# Designing a minibinder against a RelE/ParE family toxin

The target was a type II toxin-antitoxin system RelE/ParE family toxin from Paratractidigestivibacter sp.

Target sequence: MACKVFESLEARRDLWGTLEYLESVDETGKVVRDLAAGYKAFKQNVEKFPEMYPYSTEPRLCACGCRRARAGKYIVLYKYESGEVKVAHLFHQAQDYAKLV

Starting binder sequence: PSKKELREMLKEKIKENQKEAEEYQKMIDEAYKELKKAGGKEKKELEAYIQRVRIKSAKAGDNKLNDLEALGDLLQQ

Computed backbone of the complex, before any changes:
Amino acid sequence: MACKVFESLEARRDLWGTLEYLESVDETGKVVRDLAAGYKAFKQNVEKFPEMYPYSTEPRLCACGCRRARAGKYIVLYKYESGEVKVAHLFHQAQDYAKLV
Amino acid sequence: PSKKELREMLKEKIKENQKEAEEYQKMIDEAYKELKKAGGKEKKELEAYIQRVRIKSAKAGDNKLNDLEALGDLLQQ
Repeated sequence: MACKVFESLEARRDLWGTLEYLESVDETGKVVRDLAAGYKAFKQNVEKFPEMYPYSTEPRLCACGCRRARAGKYIVLYKYESGEVKVAHLFHQAQDYAKLV
Repeated sequence: PSKKELREMLKEKIKENQKEAEEYQKMIDEAYKELKKAGGKEKKELEAYIQRVRIKSAKAGDNKLNDLEALGDLLQQ
């Protein structure tokens, strides 16, 4: 059975702000396309298999039940609670995201 | 249509989807304000309404992702 995927306000700001920025500066289209396609694939995957991605290796995030997935060069943090997937944040893989959440 | 024309059409479509998503967010925000004051049956009705709008917002988001992917594919040609 497919789970509903919902995005927090922070996750929406992260994702859509990043995509708008990349669309404006990415003349090749590769980075924006990779993120858009990767995030779409992430949603499709967790709709069917909400626990397929591992818990974060950062101890504080792991203790909170945060799982991490990848969309292009970006990390997606989410939780699976009460039968729903709740996307919490999106970061570039080079960011120290543990300090940002 | 030319590649340039297709690019402009996709950008306009993305802009339209963004306006739709913003309207859904306003509806959700307003409903949560009412939810804080609601009890009993009204609370359950507002929760169901919020869930329905969240689903529509997610669909609009999916459409925007598809358009951005298409735009990226077009630019790479």

All structures and binding effects described here were computed, not measured.

## Step 1: Y to R at position 32

When Y to R at position 32 was introduced into the starting binder, predicted binding improved. Neither residue, in the binder's first helix, kept a steady contact with the target. Binder I55 newly rested against target K4, so any benefit was probably indirect. This variant became the working design.

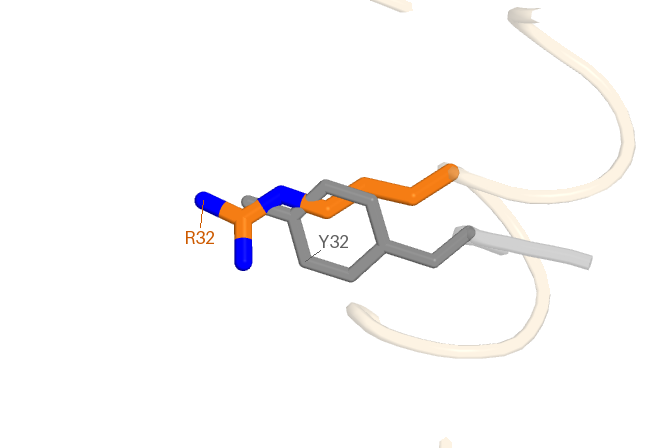
Y to R at position 32, with the old side chain gray and the new one orange; target residues, blue in the close-ups, are too distant to appear here. Dashes in these pictures mark polar contacts in a single prediction; the text counts only contacts that most of the models share.

## Step 2: R to K at position 54

R to K at position 54 seemed to diminish predicted affinity sharply. In the binder's second helix, R54 had lain against target F6 and formed a salt bridge with target E84. With lysine, the complex could not be modelled reliably. Lysine keeps the charge, so arginine's reach and flat guanidinium group may have mattered too. R54 stayed.

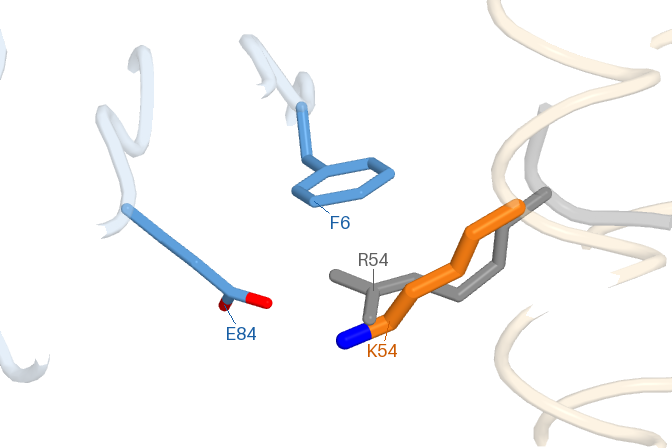
R to K at position 54, with target F6 and E84.

## Step 3: G to A at position 61

The predicted effect of G to A at position 61 was weaker binding. The second-helix glycine had grazed target W16, whereas alanine brushed target E7, R12 and K43. Binder K15 gained contact with W16, but binder E69 lost target A37. Even a methyl group may have disturbed the fit, and glycine was kept.

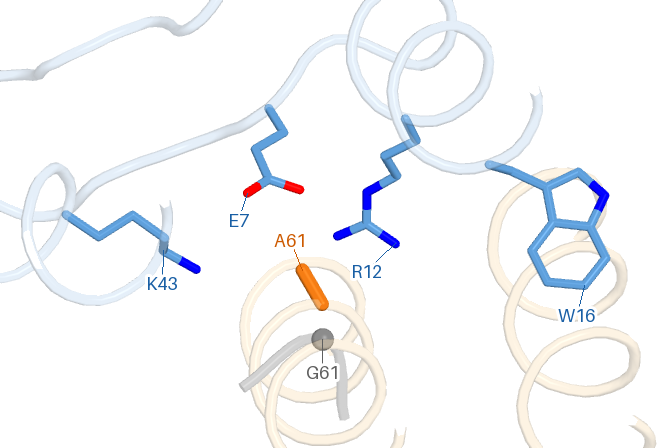
G to A at position 61, with target E7, R12, W16 and K43.

## Step 4: R to N at position 54, G to Y at 61 and D to Y at 73

When these three second-helix replacements entered the working design, predicted binding declined steeply. No dependable arrangement of the two proteins emerged. The variant removed the charges that had paired binder R54 with target E84 and binder D73 with target R33, and put a large ring in place of glycine. This step could not apportion the blame, and all three were discarded.

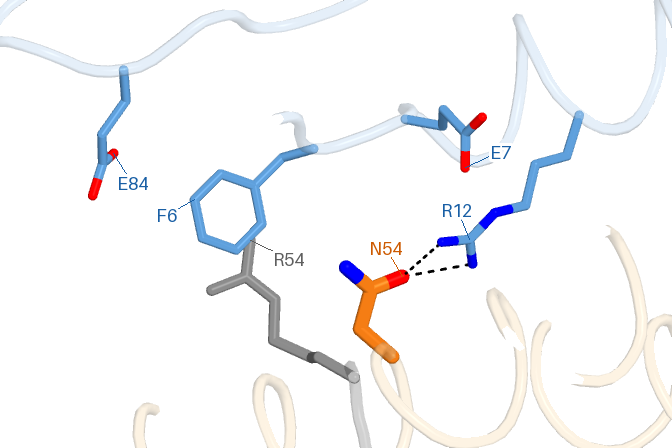
R to N at position 54, with target F6, E7, R12 and E84.

## Step 5: D to E at position 62

D to E at position 62 appeared to cut modelled affinity greatly. Binder D62, in the second helix, had formed a salt bridge with target K43, and with glutamate the binder's placement became uncertain. Since the charge was unchanged, the extra methylene may have suited the local geometry poorly. Aspartate remained.

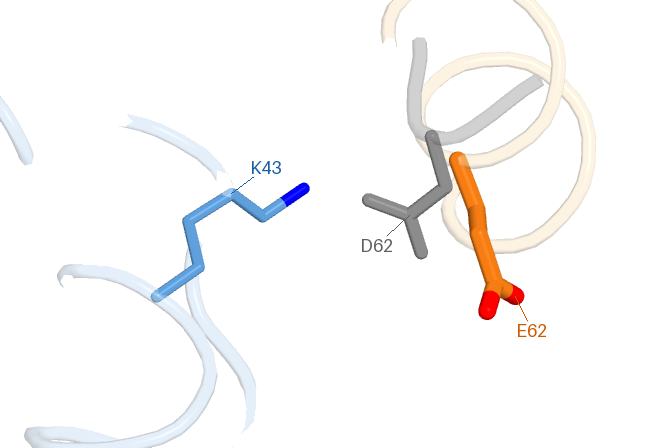
D to E at position 62, with target K43.

## Step 6: G to A at position 72

The expected effect of G to A at position 72 was much stronger binding. Glycine, in the second helix, had only skimmed target T28, G29 and R33, while alanine settled against R33. Elsewhere, binder Q25 met target L9, binder S57 hydrogen-bonded to target R12, and binder L68 reached target V32. Alanine favors helices and adds a little nonpolar surface, either of which could have helped in this background. A72 joined the working design.

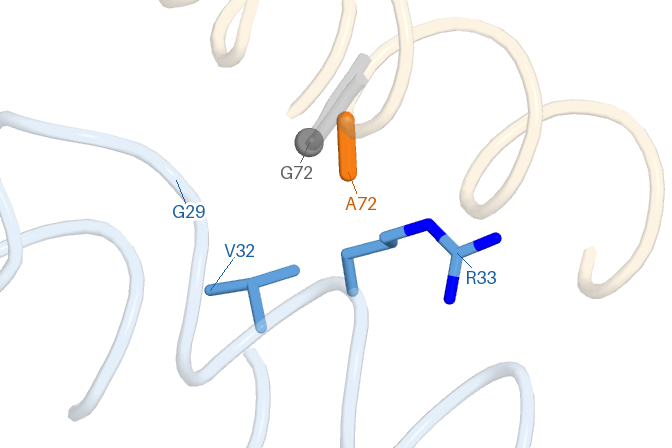
G to A at position 72, with target G29, V32 and R33.

## Step 7: R to N at position 54

When R to N at position 54 was introduced alone, predicted binding fell sharply. The binder shifted, and asparagine hydrogen-bonded to the backbone of target E7 and touched L9 in place of F6 and E84. Binder R7 lost its hydrogen bond to the backbone of target E23, L10 lost contact with E23, and I14 left target L19. The short, neutral side chain apparently could not preserve the original alignment, and it was dropped.

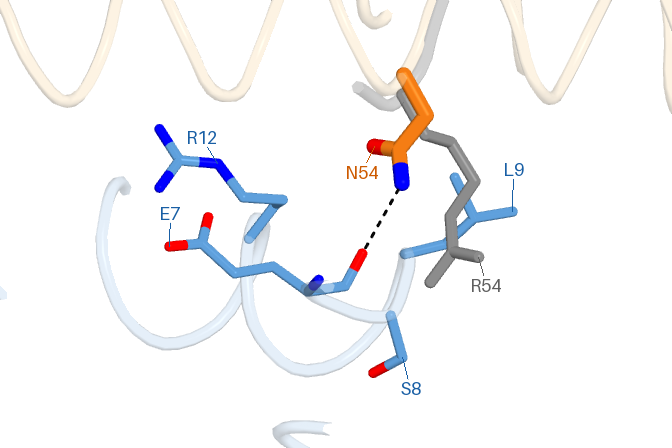
R to N at position 54, with the old binder laid onto the new pose and target E7, S8, L9 and R12 drawn.

## Step 8: K to A at position 11

K to A at position 11 seemed to leave predicted affinity about intact. Binder K11, in the first helix, had formed a salt bridge with target E23 in the starting design but by now simply leaned against it. Alanine hardly reached E23, suggesting that this contact contributed little. With no clear gain, K11 was retained.

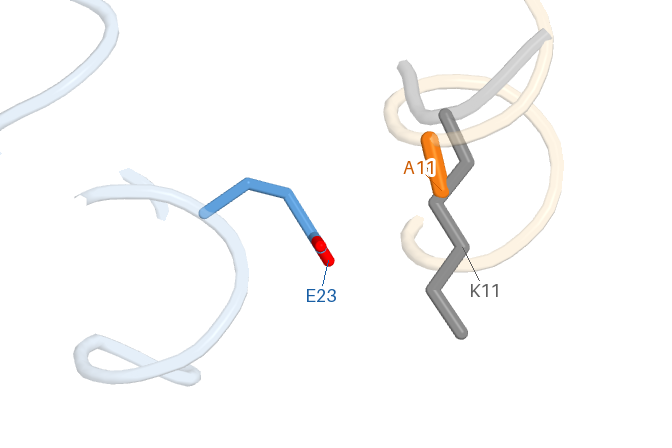
K to A at position 11, with target E23.

## Step 9: Q to W at position 18

The computed result of Q to W at position 18 was weaker binding. The first-helix glutamine had lightly touched target W16, G17 and E20. Tryptophan pressed against R13, W16 and G17 and hydrogen-bonded to E20. Binder E69 also gained contact with target R33, but the backbone hydrogen bond between binder S57 and target R12 disappeared. The bulky ring may have won its local contacts at the expense of the wider fit, and it was not kept.

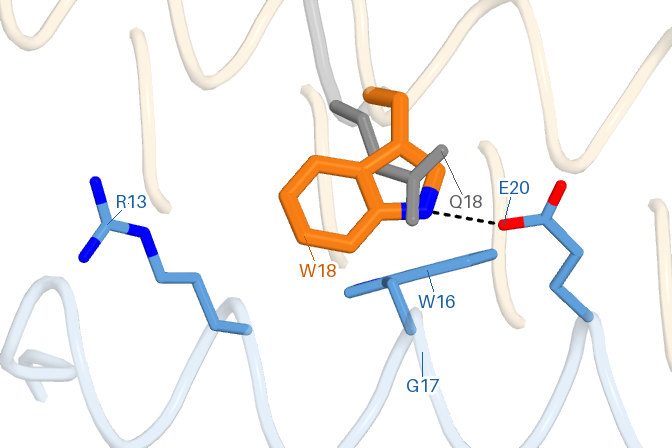
Q to W at position 18, with target R13, W16, G17 and E20.

## Step 10: E to D at position 22

When E to D at position 22 was introduced, computed binding declined markedly. Binder E22, in the first helix, had rested on target L9 and formed a salt bridge with target R13. Aspartate held neither contact, and binder Q25 also lost L9. Glutamate's extra carbon probably supplied both the reach to R13 and the surface against L9, so E22 stayed.

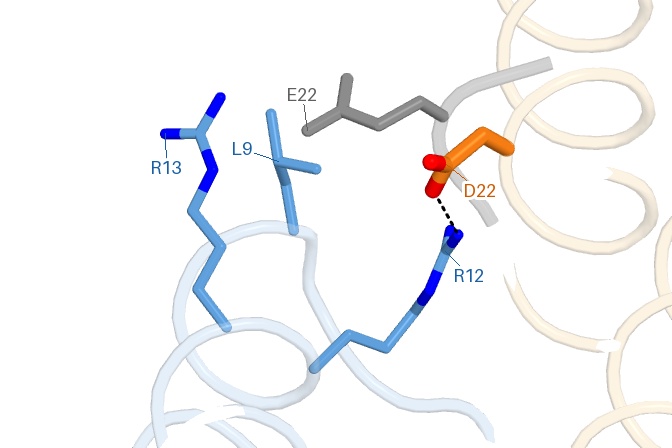
E to D at position 22, with target L9, R12 and R13.

## Step 11: R to Q at position 7, L to N at 65 and E to K at 69

Together, these replacements seemed to diminish predicted affinity severely. The variant had no trustworthy bound structure. In the first helix, binder R7 had formed a salt bridge with target E23 and hydrogen bonds to the backbone of E23 and D26. In the second, L65 had nestled among target W16, A36, Y39 and K40, and E69 had paired with K40. Losing a charge, making a nonpolar contact polar and reversing another charge could each have hurt. None was carried forward.

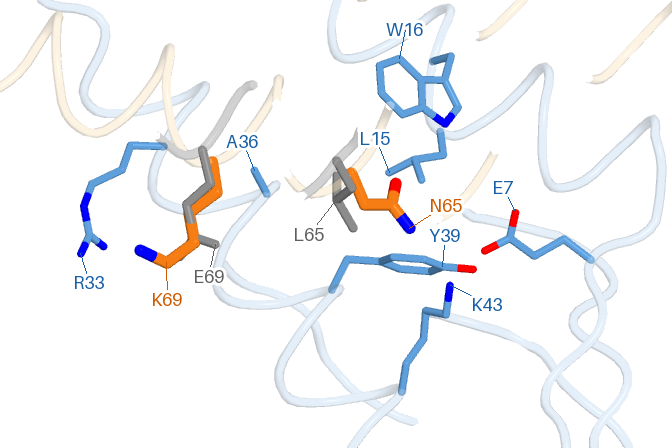
L to N at position 65 and E to K at 69, laid onto the earlier design's pose, with target residues including W16, R33, A36 and Y39.

## Step 12: E to D at position 69

With E to D at position 69, binding was expected to be neither stronger nor weaker. Binder E69 had touched target A37 and paired with target K40. Aspartate gave up A37 but formed salt bridges with both R33 and K40. These long, flexible basic partners could presumably accommodate either acid. The working design kept E69.

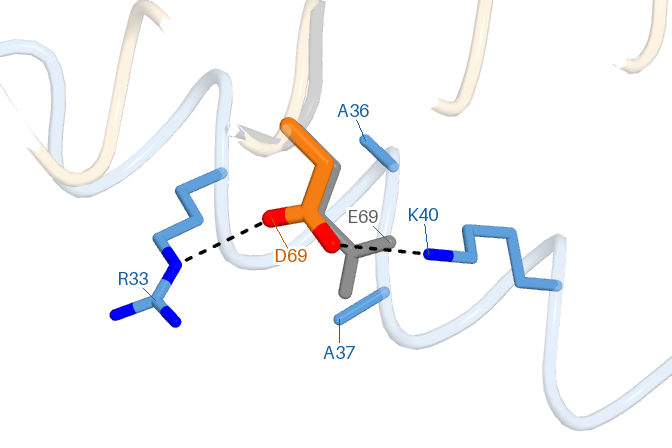
E to D at position 69, with target R33, A36, A37 and K40.

## Step 13: K to E at position 11

When K to E at position 11 was introduced, predicted binding dropped steeply. Lysine had lain against target E23, but glutamate made no lasting target contact, and binder S57 lost its backbone hydrogen bond with target R12. Because alanine had been tolerated, repulsion from E23 was a likelier cause than the loss of lysine itself. The replacement was discarded.

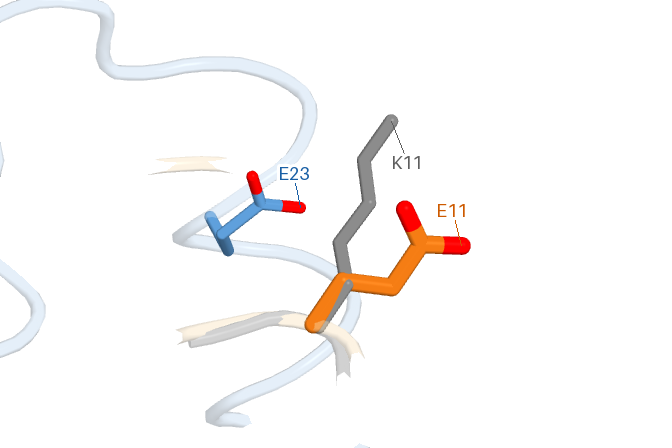
K to E at position 11, with target E23.

## Step 14: L to I at position 68

L to I at position 68 appeared to leave modelled affinity essentially unchanged. Both second-helix residues sat against target W16 and L19, with leucine also touching V32 and isoleucine A36. Binder N17 gained a hydrogen bond to target R12. This nonpolar patch seemed to accept either branching pattern, and L68 remained.

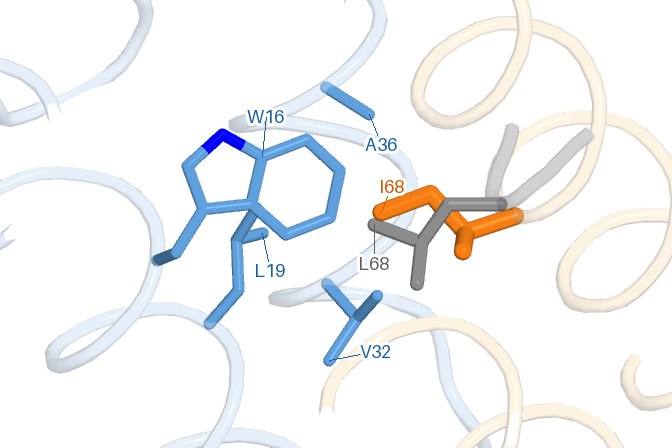
L to I at position 68, with target W16, L19, V32 and A36.

## Step 15: I to E at position 55, K to A at 56 and A to G at 72

The predicted effect of these three second-helix replacements was stronger binding. Binder I55 had rested against target K4 and F6, and glutamate kept the F6 contact while forming a salt bridge with K4. Position 56 had no steady target contact before or after. Glycine at 72 went back to skimming target T28, G29 and R33, undoing the replacement favored in step 6.

The new salt bridge was a plausible contributor, but no variant isolated it, and the other changes may have masked a cost at position 72. All three entered the working design.

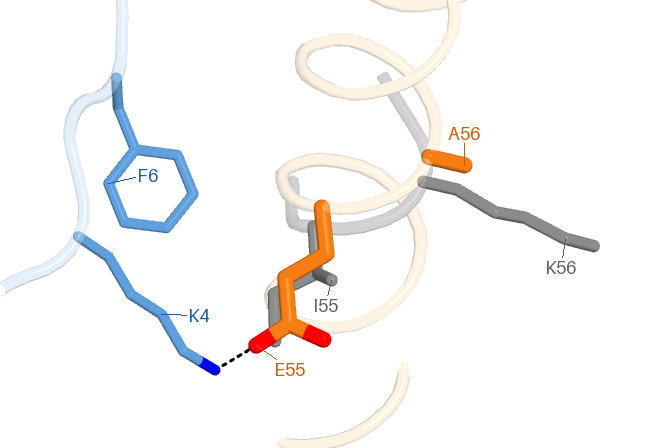
I to E at position 55 and K to A at 56, with target K4 and F6.

## Step 16: A to I at position 21

When A to I at position 21 was introduced, predicted binding declined greatly. The first-helix alanine had fitted against target R12, yet the larger isoleucine only grazed it. Binder L75 gained contact with target G29, but binder R7 lost its salt bridge and hydrogen bond with target E23 and its contact with E27. The branched side chain may have nudged the helix out of position, and A21 stayed.

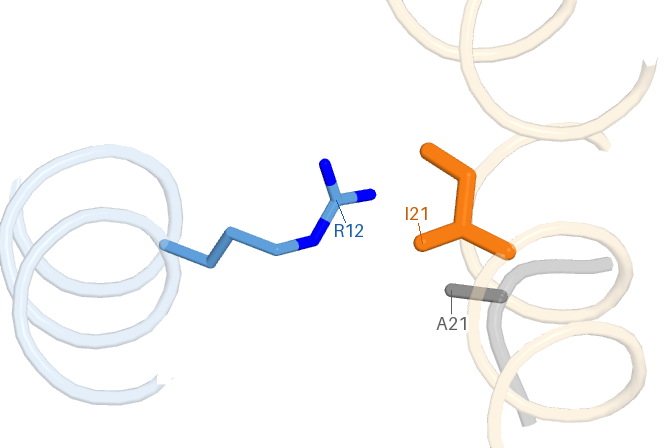
A to I at position 21, with the old binder laid onto the new pose and target R12 drawn.

## Step 17: R to E at position 54

R to E at position 54 seemed to diminish predicted affinity. Glutamate, which shares the charge of target E84, kept no steady target contact. Binder R7 lost its bonds to target E23, and N17 its hydrogen bond to target W16. Binder L65 gained target L15, while D62 came close to the like-charged target E7. The contacts did not explain why this charge reversal cost less than lysine had in an earlier background. Arginine was retained.

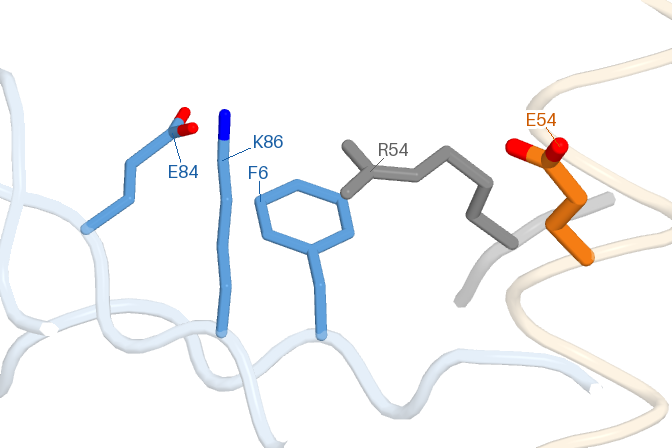
R to E at position 54, with target F6, E84 and K86.

## Step 18: I to Y at position 14, E to D at 42 and E to Y at 55

The expected effect of these replacements was weaker binding. In the first helix, binder Y14 kept isoleucine's contacts with target W16, L19, E20 and E23 and added a hydrogen bond to the L19 backbone. In the second, position 42 still had no steady target contact, and Y55 touched target K4 and F6 without the salt bridge.

Binder R7 gained a salt bridge with target E27, but binder N17 and Q18 lost hydrogen bonds to target W16 and E20, and L68 left target V32. Added bulk or the lost charge could have been responsible, and the set was dropped.

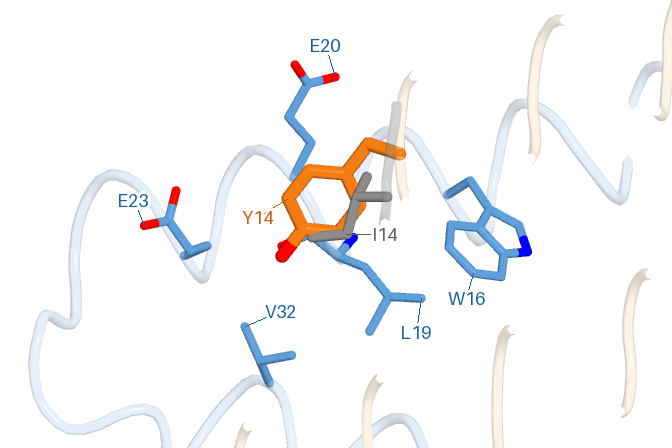
I to Y at position 14, with target W16, L19, E20, E23 and V32.

## Step 19: Q to L at position 51, L to F at 65 and L to M at 75

When these second-helix replacements were introduced, predicted binding declined sharply. The binder could no longer be placed with confidence. Binder Q51 had only brushed target K4, F6 and E84, and L75 had skimmed target E27, T28 and G29. L65 had been closely engaged with target W16, A36, Y39 and K40, making crowding by phenylalanine a reasonable but untested suspicion. None was kept.

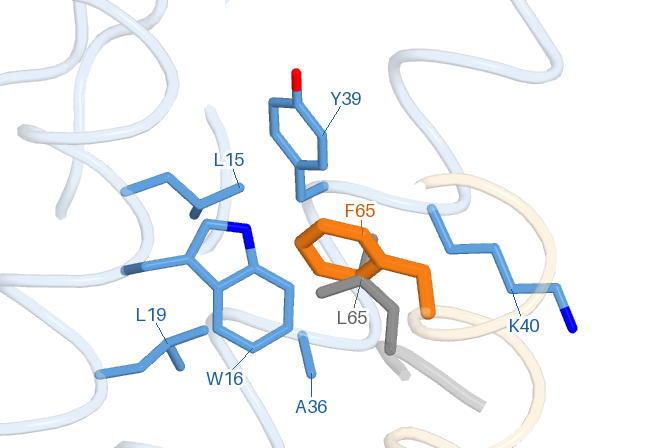
L to F at position 65, with target L15, W16, L19, A36, Y39 and K40.

## The resulting design

The best design came from step 15. It differed from the start by Y to R at position 32, I to E at 55 and K to A at 56. Its interface was modelled with confidence, and its predicted binding was far better than that of the starting binder.

Final binder sequence: PSKKELREMLKEKIKENQKEAEEYQKMIDEARKELKKAGGKEKKELEAYIQRVREASAKAGDNKLNDLEALGDLLQQ

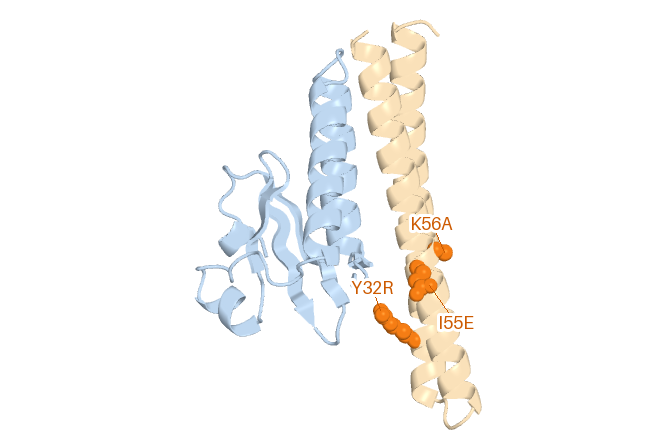
The whole final complex, with the target pale blue, the binder pale orange and the side chains that differ from the start as orange spheres.

## What the predictions favored against this target

The modelled interface centered on aliphatic binder residues I14, L65 and L68 around target W16 and its neighbors L19, V32, A36 and Y39. Isoleucine served about as well as leucine at 68. Variants with aromatic residues at 14 or 65, or asparagine at 65, fared worse, though always alongside other changes.

Around this center, the predictions favored complementary charges of suitable length. Binder position 54 needed arginine against target F6 and E84, position 22 glutamate against L9 and R13, and position 62 aspartate against K43. Either acid suited position 69, facing target R33 and K40. The best design also paired binder R7 with target E23, D73 with R33 and E55 with K4, although none of these was tested alone.

Small residues were favored at binder positions 21 and 61, and glutamine over tryptophan at 18. Alanine at 72 helped greatly when introduced alone, although the best design carried glycine. The predictions argued against an acid at binder position 11 beside target E23, against adding bulk merely to make more contacts, and against assuming that side chains of the same charge were interchangeable.